Biochemist: The target is the G5P family DNA-binding protein from Vibrio, possibly one domain of it, and the binder is a nanobody. Residues are numbered sequentially along each chain.

Target sequence: MLVIEVAPEDVKVTTRIIPARGDNPARTVYDQTVLFRMGGRSIIESRLSHDSENDRLEAGLYTLDGSSYQINNFGGAELKKGYQQTIIPLKQAIAPFMNSLK

Starting nanobody, the first parent: EVQLVESGGGLVQPGGSLRLSCAASGFTIGDYLMAWFRQAPGKEREFVAESRKGRSTNYGASVVGRFTMSRDDSKNTVYLQMNSLRAEDTAVYYCAARDLNDFNDYFKYWGQGTLVTVSS

Predicted complex (target, then binder):
């Protein structure tokens, strides 16, 4: 299971300026460090970029909601387009299934 | 061919209201972050509002509480309702689109703009 971790020290966002180019004005984006736990020993530090400071994640464990995936014509699970992906708290993701884990 | 066409600009008195429209063609707005920008003479282009599917609408600090952005996916159109207009709102207003699935942070498509003048 993909686990996304926001450490307490990573709740902060770092501002980054995307420079002006052509018709695009300079814009501020809000970067948040996260750890992607890909399984086994694979832990990758990465960056979530938010368009608003209000989009930052609180400290905790997260995953992708199942609605972030689609089943292709060969029966394989694929990620949807990025704007269709939803990060949810891990406790929220597993709560409906806890009784089945007995 | 991709086009963004703004309309609804004009002359309005301070305290007045105006509604802008941006009709998109050549792509589906549901796949994009749609935004409004404005540019006053001699100034840099300024963020006004942005809307994406599944998220709250974000506003620039100078317009929050006065402007409301909305979208009508059936007409492939976004709107900007501007209330309590002030002289400093005078600008050319631009509609813009950014592909959320592209790692490019820049707005790809821009309209030609519509002029809003707030004057007595």
């Amino acid at each position: 299971m993909l686990v996304i971790e926001v450490a307490p020290e990573d709740v902060k966002v770092t501002t980054r300026i995307i420079p002006a180019r052509g018709d695009n004005p300079a814009r501020t984006v809000y970067d948040q460090t996260v750890l992607f736990r890909m399984g086994g020993r694979s832990i990758i530090e990465s960056r979530l970029s938010h368009d608003s400071e209000n989009d930052r994640l609180e400290a905790g464990l997260y995953t992708l909601d199942g609605s972030s995936y689609q089943i292709n014509n060969f029966g394989g699970a694929e990620l949807k387009k990025g704007y269709q992906q939803t990060i949810i708290p891990l406790k929220q993701a597993i709560a409906p299934f806890m009784n089945s884990l007995k | 061919e991709v086009q963004l066409v703004e309309s609804g600009g004009g002359l309005v008195q301070p305290g007045g209201s105006l509604r802008l429209s941006c009709a998109a063609s050549g792509f589906t707005i549901g796949d994009y972050l749609m935004a409004w920008f404005r540019q006053a003479p001699g100034k840099e282009r300024e963020f006004v509002a942005e809307s994406r599917k599944g998220r709250s609408t974000n506003y620039g600090a100078s317009v929050v509480g006065r402007f409301t952005m909305s979208r009508d996916d059936s007409k492939n159109t976004v709107y900007l309702q501007m209330n309590s207009l002030r002289a400093e709102d005078t600008a050319v207003y631009y509609c813009a689109a950014r592909d959320l699935n592209d790692f490019n942070d820049y707005f790809k498509y821009w309209g030609q703009g519509t002029l809003v003048t707030v004057s007595s």

Structures and outcomes here are all computed by a prediction model, not measured, and may not reflect real binding.

Give me a call on Asn104Gln with Tyr106Arg: keep, cut, or indifferent? In the parent, Asn104 lightly touches the target's Arg21. Tyr106 lies against the target's Ile18, Arg21 and Asn24, and its side chain hydrogen-bonds to the backbone of the target's Pro19.

Structural biologist: Cut; predicted binding worsens, and the parent stays. The model can't settle on a pose for this mutant, so there are no new contacts to read. A likely reason is that Arg106 gives up the aromatic ring and brings positive charge close to the target's Arg21.

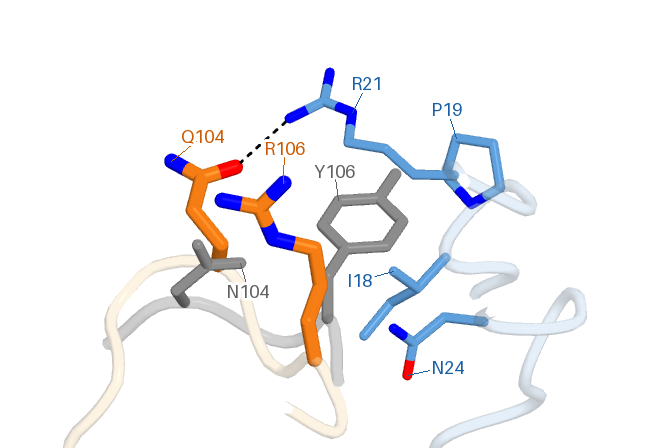
Close-up of Tyr106Arg and Asn104Gln, with the old side chains gray, the new ones orange, and the target's Ile18, Pro19, Arg21 and Asn24 blue. The close-ups each come from a single predicted structure, whose polar contacts are dashed; the text counts only contacts that most of the models share.

Biochemist: What verdict would you give Asp31Asn with Arg98Gly for binding the target? Asp31 has no steady contact. Arg98 forms a salt bridge with the target's Asp51, though it also sits near the like-charged Arg27 of the target.

Structural biologist: Neutral; predicted binding is about flat, so neither substitution is carried forward. The modelled pose shifts. Gly98 touches nothing steadily, while the backbone of Asn31 hydrogen-bonds to the target's Tyr83. The binder's Arg52 now forms a salt bridge with Asp51, which may make up for the lost one.

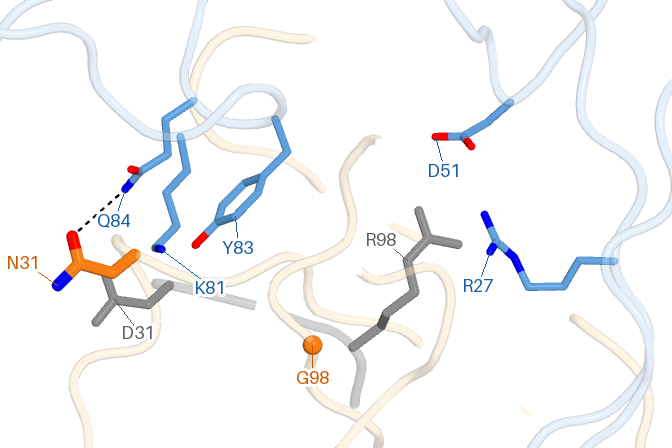
Close-up of Asp31Asn and Arg98Gly, with the target's Arg27, Asp51, Lys81, Tyr83 and Gln84.

Biochemist: How does Arg98Ile with Asp105Pro change affinity for the target? Arg98 has that same salt bridge to Asp51. Asp105 rests against the target's Ile18, and its backbone hydrogen-bonds to the target's Arg27.

Structural biologist: It probably leaves it unchanged, by the prediction, and the parent stands. Ile98 only grazes Arg27, so the salt bridge is gone. Pro105 keeps both of the old contacts at its position. Perhaps position 105 doesn't need a charge, since its side chain faces a greasy isoleucine.

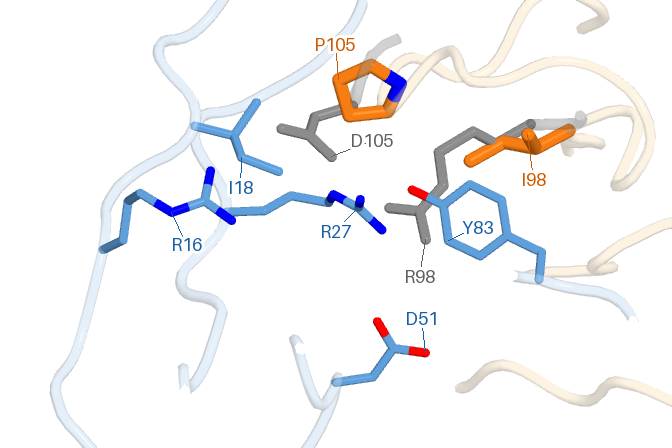
Close-up of Asp105Pro and Arg98Ile, with the target's Arg16, Ile18, Arg27, Asp51 and Tyr83.

Biochemist: Glu50Arg, Tyr106Gln and Phe107His together: keep, cut, or indifferent? Glu50 sits near the target's Asp51, like charge by like charge. Tyr106 has the contacts we described. Phe107 lies against the target's Arg27, and its backbone hydrogen-bonds to the target's Asn24.

Structural biologist: Cut; the model expects weaker binding, and all three are dropped. It offers no reliable pose. Arg50 should suit Asp51 on charge alone, so the trouble may lie in replacing two aromatic side chains with more polar ones. The three can't be separated, though.

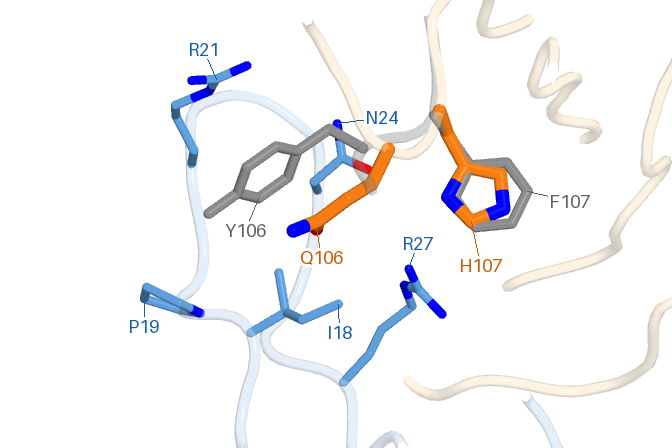
Close-up of Tyr106Gln and Phe107His, laid onto the earlier design's pose, with the target's Ile18, Pro19, Arg21, Asn24 and Arg27.

Biochemist: What verdict for Arg52Ile with Asp105Val? Arg52 makes only a light contact with the target's Tyr83, and Asp105 still has Ile18 and the backbone bond to Arg27.

Structural biologist: Neutral; predicted binding barely moves, and the parent is unchanged. Ile52 touches Tyr83 as lightly as the arginine did, and Val105 keeps both contacts of the aspartate. That fits a position 105 where a small hydrophobic side chain is tolerated beside Ile18.

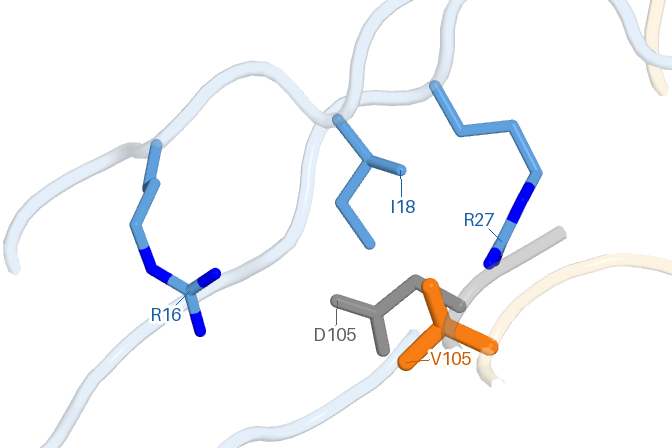
Close-up of Asp105Val, with the target's Arg16, Ile18 and Arg27.

Biochemist: How does Arg52Trp with Phe103Tyr change affinity? Arg52 has its light touch on Tyr83, and Phe103 has no steady contact.

Structural biologist: It probably raises it, so this mutant becomes the parent, carrying both substitutions. In the model, Trp52 lies against the target's Tyr83 and Gln84, while Tyr103 just reaches Lys81. The broad aromatic surface of Trp52 beside Tyr83 is a plausible reason, but the two changes aren't tested apart.

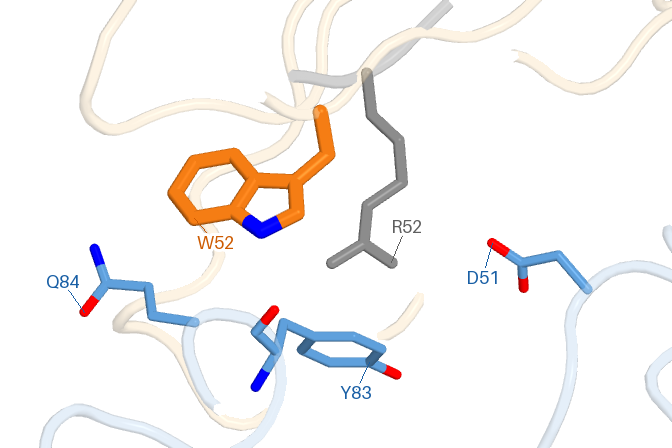
Close-up of Arg52Trp, with the target's Asp51, Tyr83 and Gln84.

Biochemist: Now Trp52Arg, Asn101Ser and Lys108Asp: keep, cut, or indifferent? This would undo the tryptophan and its contacts with Tyr83 and Gln84. Asn101 lies against the target's Lys81, and Lys108 has no steady contact.

Structural biologist: Keep; predicted binding improves by a large margin, and all three go into the new parent. The side chain of Arg52 now hydrogen-bonds to the backbone of Tyr83. Ser101 makes light contacts with Lys81, Gly82 and Gln84, and Asp108 touches nothing. Elsewhere, Leu100 gains a backbone-to-backbone hydrogen bond with Tyr83, and Tyr103 moves against that same residue. The smaller Ser101 may let the loop sit closer, but no single change can be credited.

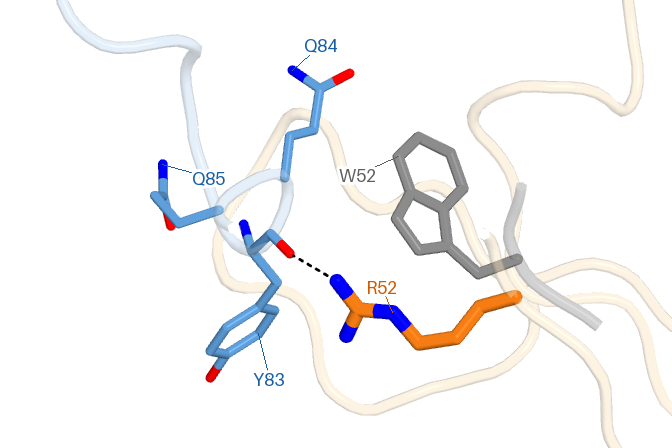
Close-up of Trp52Arg, with the target's Tyr83, Gln84 and Gln85.

Biochemist: What verdict would you give Arg52Trp, Leu100Glu and Tyr103Met? Arg52 and Leu100 have those hydrogen bonds to Tyr83. Leu100 also rests against Tyr83, and Tyr103 lies against Gly82 and Tyr83.

Structural biologist: Unfavourable; predicted binding drops sharply, and the parent holds. The pose is too uncertain to read. Glu100 would put a charge where a greasy side chain meets an aromatic ring, a likely problem, though the other two may contribute.

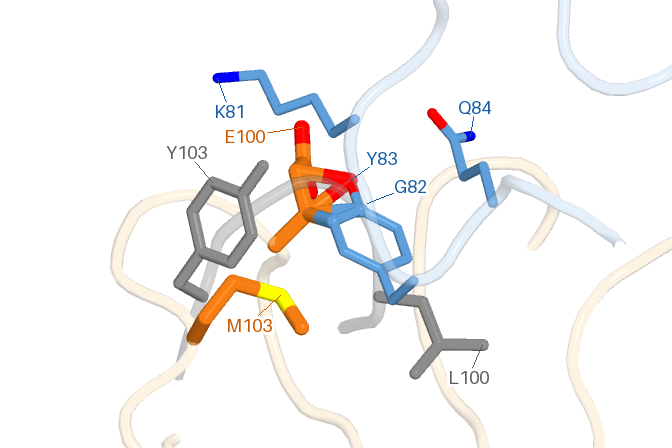
Close-up of Leu100Glu and Tyr103Met, with the target's Lys81, Gly82, Tyr83 and Gln84.

Biochemist: How does Asp31Asn with Ser101Tyr and Tyr106Phe change affinity? Asp31 now brushes Gln84, Ser101 has its light contacts, and Tyr106 keeps its original ones, including the hydrogen bond to the backbone of Pro19.

Structural biologist: It probably lowers it a great deal, and nothing is carried forward. Again there is no trustworthy pose. Phe106 keeps the ring but loses the hydroxyl, and so the hydrogen bond to Pro19. That may matter, but the bulky Tyr101 could be just as much to blame.

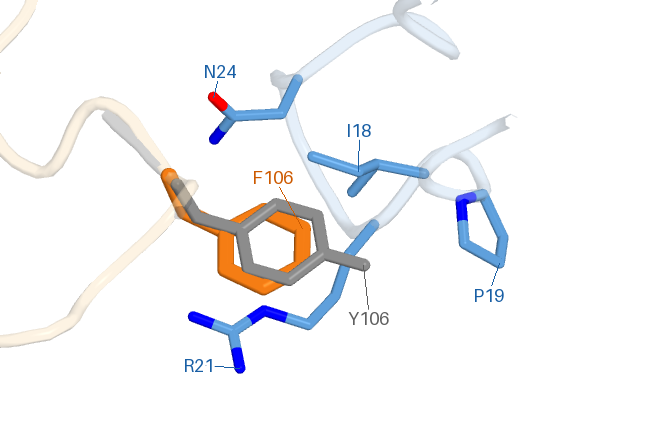
Close-up of Tyr106Phe, with the target's Ile18, Pro19, Arg21 and Asn24.

Biochemist: Give me a call on Asn104Lys with Tyr106Asp. Asn104 lightly touches the target's Arg21 and Tyr83, and Tyr106 is as before.

Structural biologist: Cut; predicted binding is far worse, so the parent remains. The model can't place the mutant with confidence. Asp106 lacks the ring that covers Ile18, and Lys104 brings positive charge towards Arg21. Either could hurt.

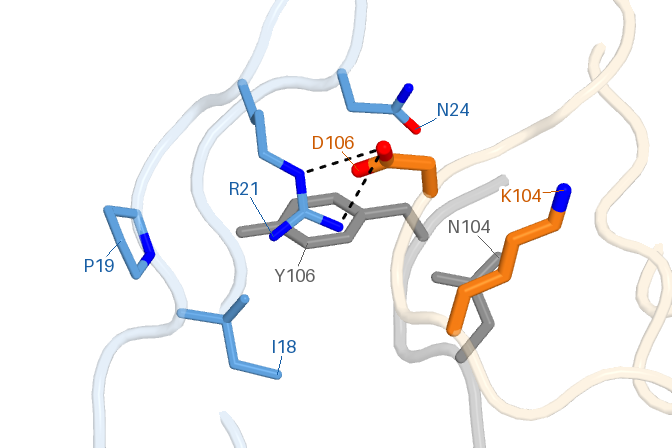
Close-up of Tyr106Asp and Asn104Lys, with the target's Ile18, Pro19, Arg21 and Asn24.

Biochemist: What verdict for Asp102Tyr with Tyr103Val? Asp102 lightly touches Gly82 and Tyr83, and Tyr103 lies against both.

Structural biologist: Neutral; predicted binding is about the same, and the parent is kept. Tyr102 repeats the light touches of the aspartate. Val103 still rests against Tyr83 but no longer against Gly82. Keeping a hydrophobic contact with Tyr83 may be enough here.

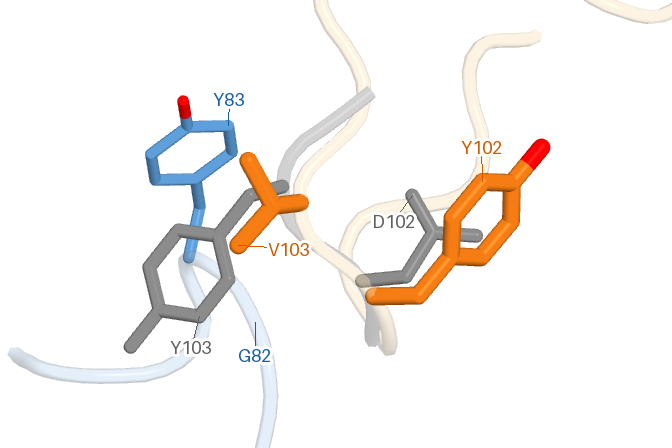
Close-up of Tyr103Val and Asp102Tyr, with the target's Gly82 and Tyr83.

Biochemist: How does Ser101Asn with Asn104Ser change affinity? Ser101 grazes Lys81, Gly82 and Gln84, and Asn104 grazes Arg21 and Tyr83.

Structural biologist: It probably lowers it, so both are left out. Yet Asn101 gains a hydrogen bond to Gln84, and Phe107 returns to Arg27. Ser104 loses only its touch on Arg21. The contacts don't really explain this result.

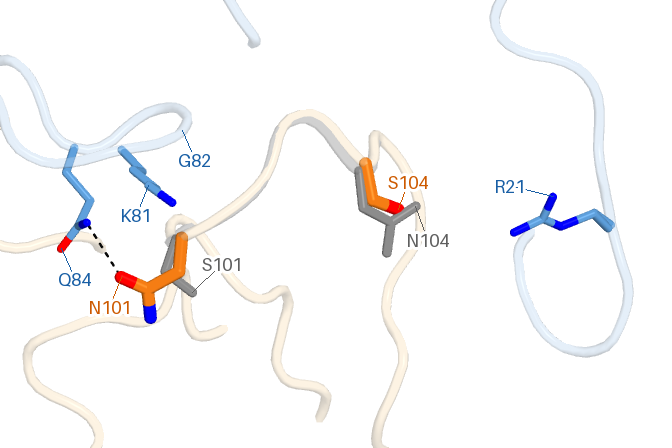
Close-up of Ser101Asn and Asn104Ser, with the target's Arg21, Lys81, Gly82 and Gln84.

Biochemist: Asp102Val with Asp105Phe: keep, cut, or indifferent? Asp102 has its light touches on Gly82 and Tyr83. Asp105 lies against Ile18, hydrogen-bonds to Tyr83, and bonds through its backbone to Arg27.

Structural biologist: Keep; predicted binding improves, and both enter the parent. Phe105 gives up the hydrogen bonds but now lies against the target's Ile18, Val29, Ser49 and Tyr83. Val102 touches what Asp102 did. Glu50 also gains a salt bridge with Arg27. The likeliest reason is the larger hydrophobic contact of Phe105, though Val102 came with it.

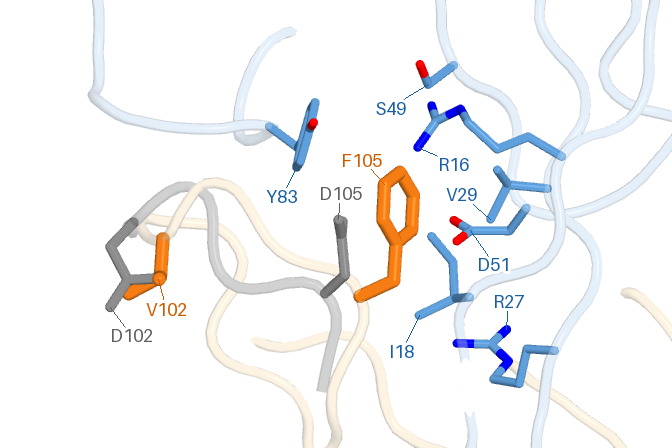
Close-up of Asp105Phe and Asp102Val, with the target's Arg16, Ile18, Arg27, Val29, Ser49, Asp51 and Tyr83.

Biochemist: What verdict would you give Leu33Val, Gly54Lys and Tyr103Trp? Leu33 brushes Asp51, Gly54 brushes the target's Thr86, and Tyr103 lies against Gly82 and Tyr83.

Structural biologist: Unfavourable; predicted binding goes down, and the parent stays. Lys54 does find a salt bridge with the target's Asp65 and a hydrogen bond to its Ser67, and Trp103 keeps the tyrosine's contacts. Val33 loses its touch on Asp51, and Phe107 leaves Arg27. Those small losses don't clearly account for the drop.

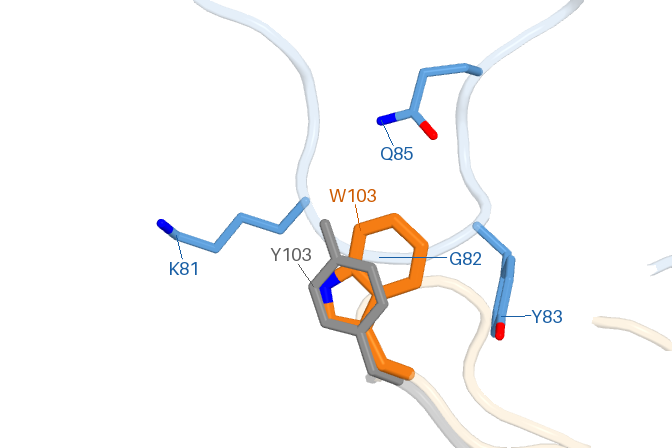
Close-up of Tyr103Trp, with the target's Lys81, Gly82, Tyr83 and Gln85.

Biochemist: How does Tyr103Ile with Tyr106Val change affinity? Both tyrosines have the contacts already described.

Structural biologist: It probably lowers it greatly, and neither is adopted. There is no dependable pose. Val106 has neither ring nor hydroxyl, which is a reasonable suspect, but Ile103 changes at the same time.

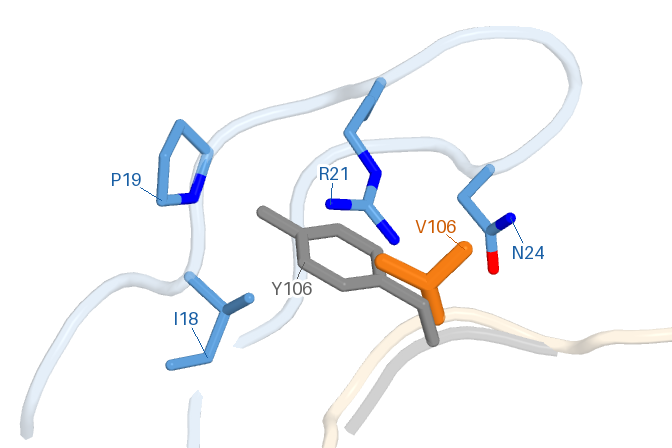
Close-up of Tyr106Val, laid onto the earlier design's pose, with the target's Ile18, Pro19, Arg21 and Asn24.

Biochemist: Give me a call on Gly30Ser with Lys53Ser. Gly30 has no steady contact, and Lys53 only grazes Thr86.

Structural biologist: Indifferent; predicted binding is flat, and the parent is unchanged. Ser30 touches nothing and Ser53 still grazes Thr86. Arg45 and Arg52 each lose a hydrogen bond to the target's backbone, without a predicted penalty. Both positions probably sit too far out to matter much.

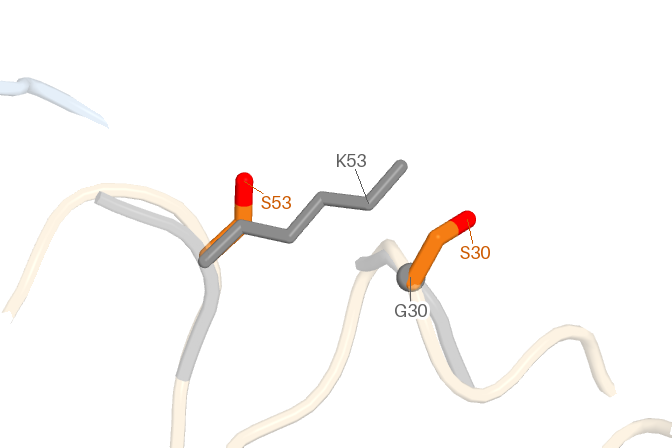
Close-up of Lys53Ser and Gly30Ser, with no target residue close enough to be drawn.

Biochemist: What verdict for Asn58Trp, Leu100Phe and Ser101Arg? Asn58 lies against the target's Ser52 and hydrogen-bonds to its Asp55. Leu100 and Ser101 are as before.

Structural biologist: Unfavourable; predicted binding falls steeply, and all three are rejected. The pose can't be trusted. All three side chains get bigger, and Arg101 brings positive charge near Lys81, so crowding or repulsion is plausible.

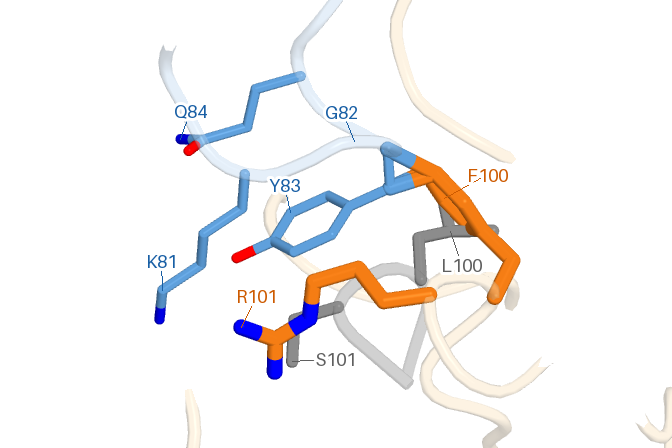
Close-up of Leu100Phe and Ser101Arg, with the target's Lys81, Gly82, Tyr83 and Gln84.

Biochemist: Which design is best overall, then?

Structural biologist: The parent that gained Val102 and Phe105. Against the starting nanobody it carries Asn101Ser, Asp102Val, Phe103Tyr, Asp105Phe and Lys108Asp. Its predicted binding is far better than the start's, with moderate confidence in the modelled interface.

Final sequence: EVQLVESGGGLVQPGGSLRLSCAASGFTIGDYLMAWFRQAPGKEREFVAESRKGRSTNYGASVVGRFTMSRDDSKNTVYLQMNSLRAEDTAVYYCAARDLSVYNFYFDYWGQGTLVTVSS

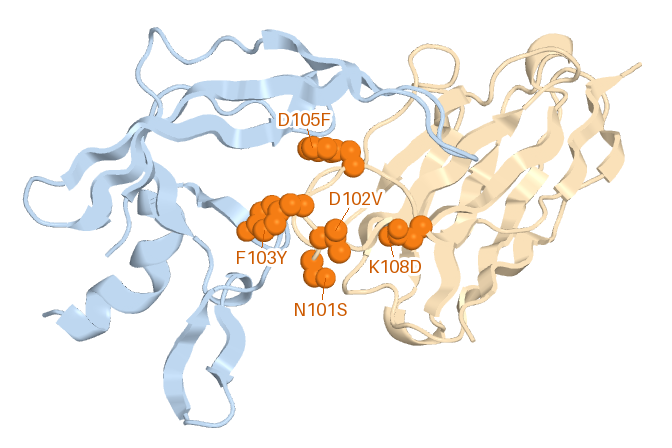
The whole final complex, with the target pale blue, the binder pale orange, and the side chains that differ from the start as orange spheres.

Biochemist: So what does this target want from a binder?

Structural biologist: The predictions favor tyrosine at 106, against Ile18, Arg21 and Asn24 and bonded to the backbone of Pro19. Arg, Gln, Phe, Asp and Val there all come with losses, though always alongside other changes. At 105 they favor a hydrophobic side chain: Pro and Val are tolerated, and Phe arrives with a gain.

Around Tyr83, they favor Leu100, a small Ser101 and an Arg52 that can reach the backbone. Tyr103 suits the site, and Val103 also passes. Avoid charge at 100, and bulk or positive charge at 101, though those warnings come from combined mutants.

Biochemist: And the salt bridge from Arg98 to Asp51?

Structural biologist: It looks dispensable in the starting design, where Gly and Ile give flat predictions, but it isn't retested in the final one. Asn58, Asn104 and Phe107 are best left alone, since changes there appear only in losing combinations. Phe37, Arg45 and Trp110 also touch the target, around Asp23 to Pro25, but are never varied, so their importance is open.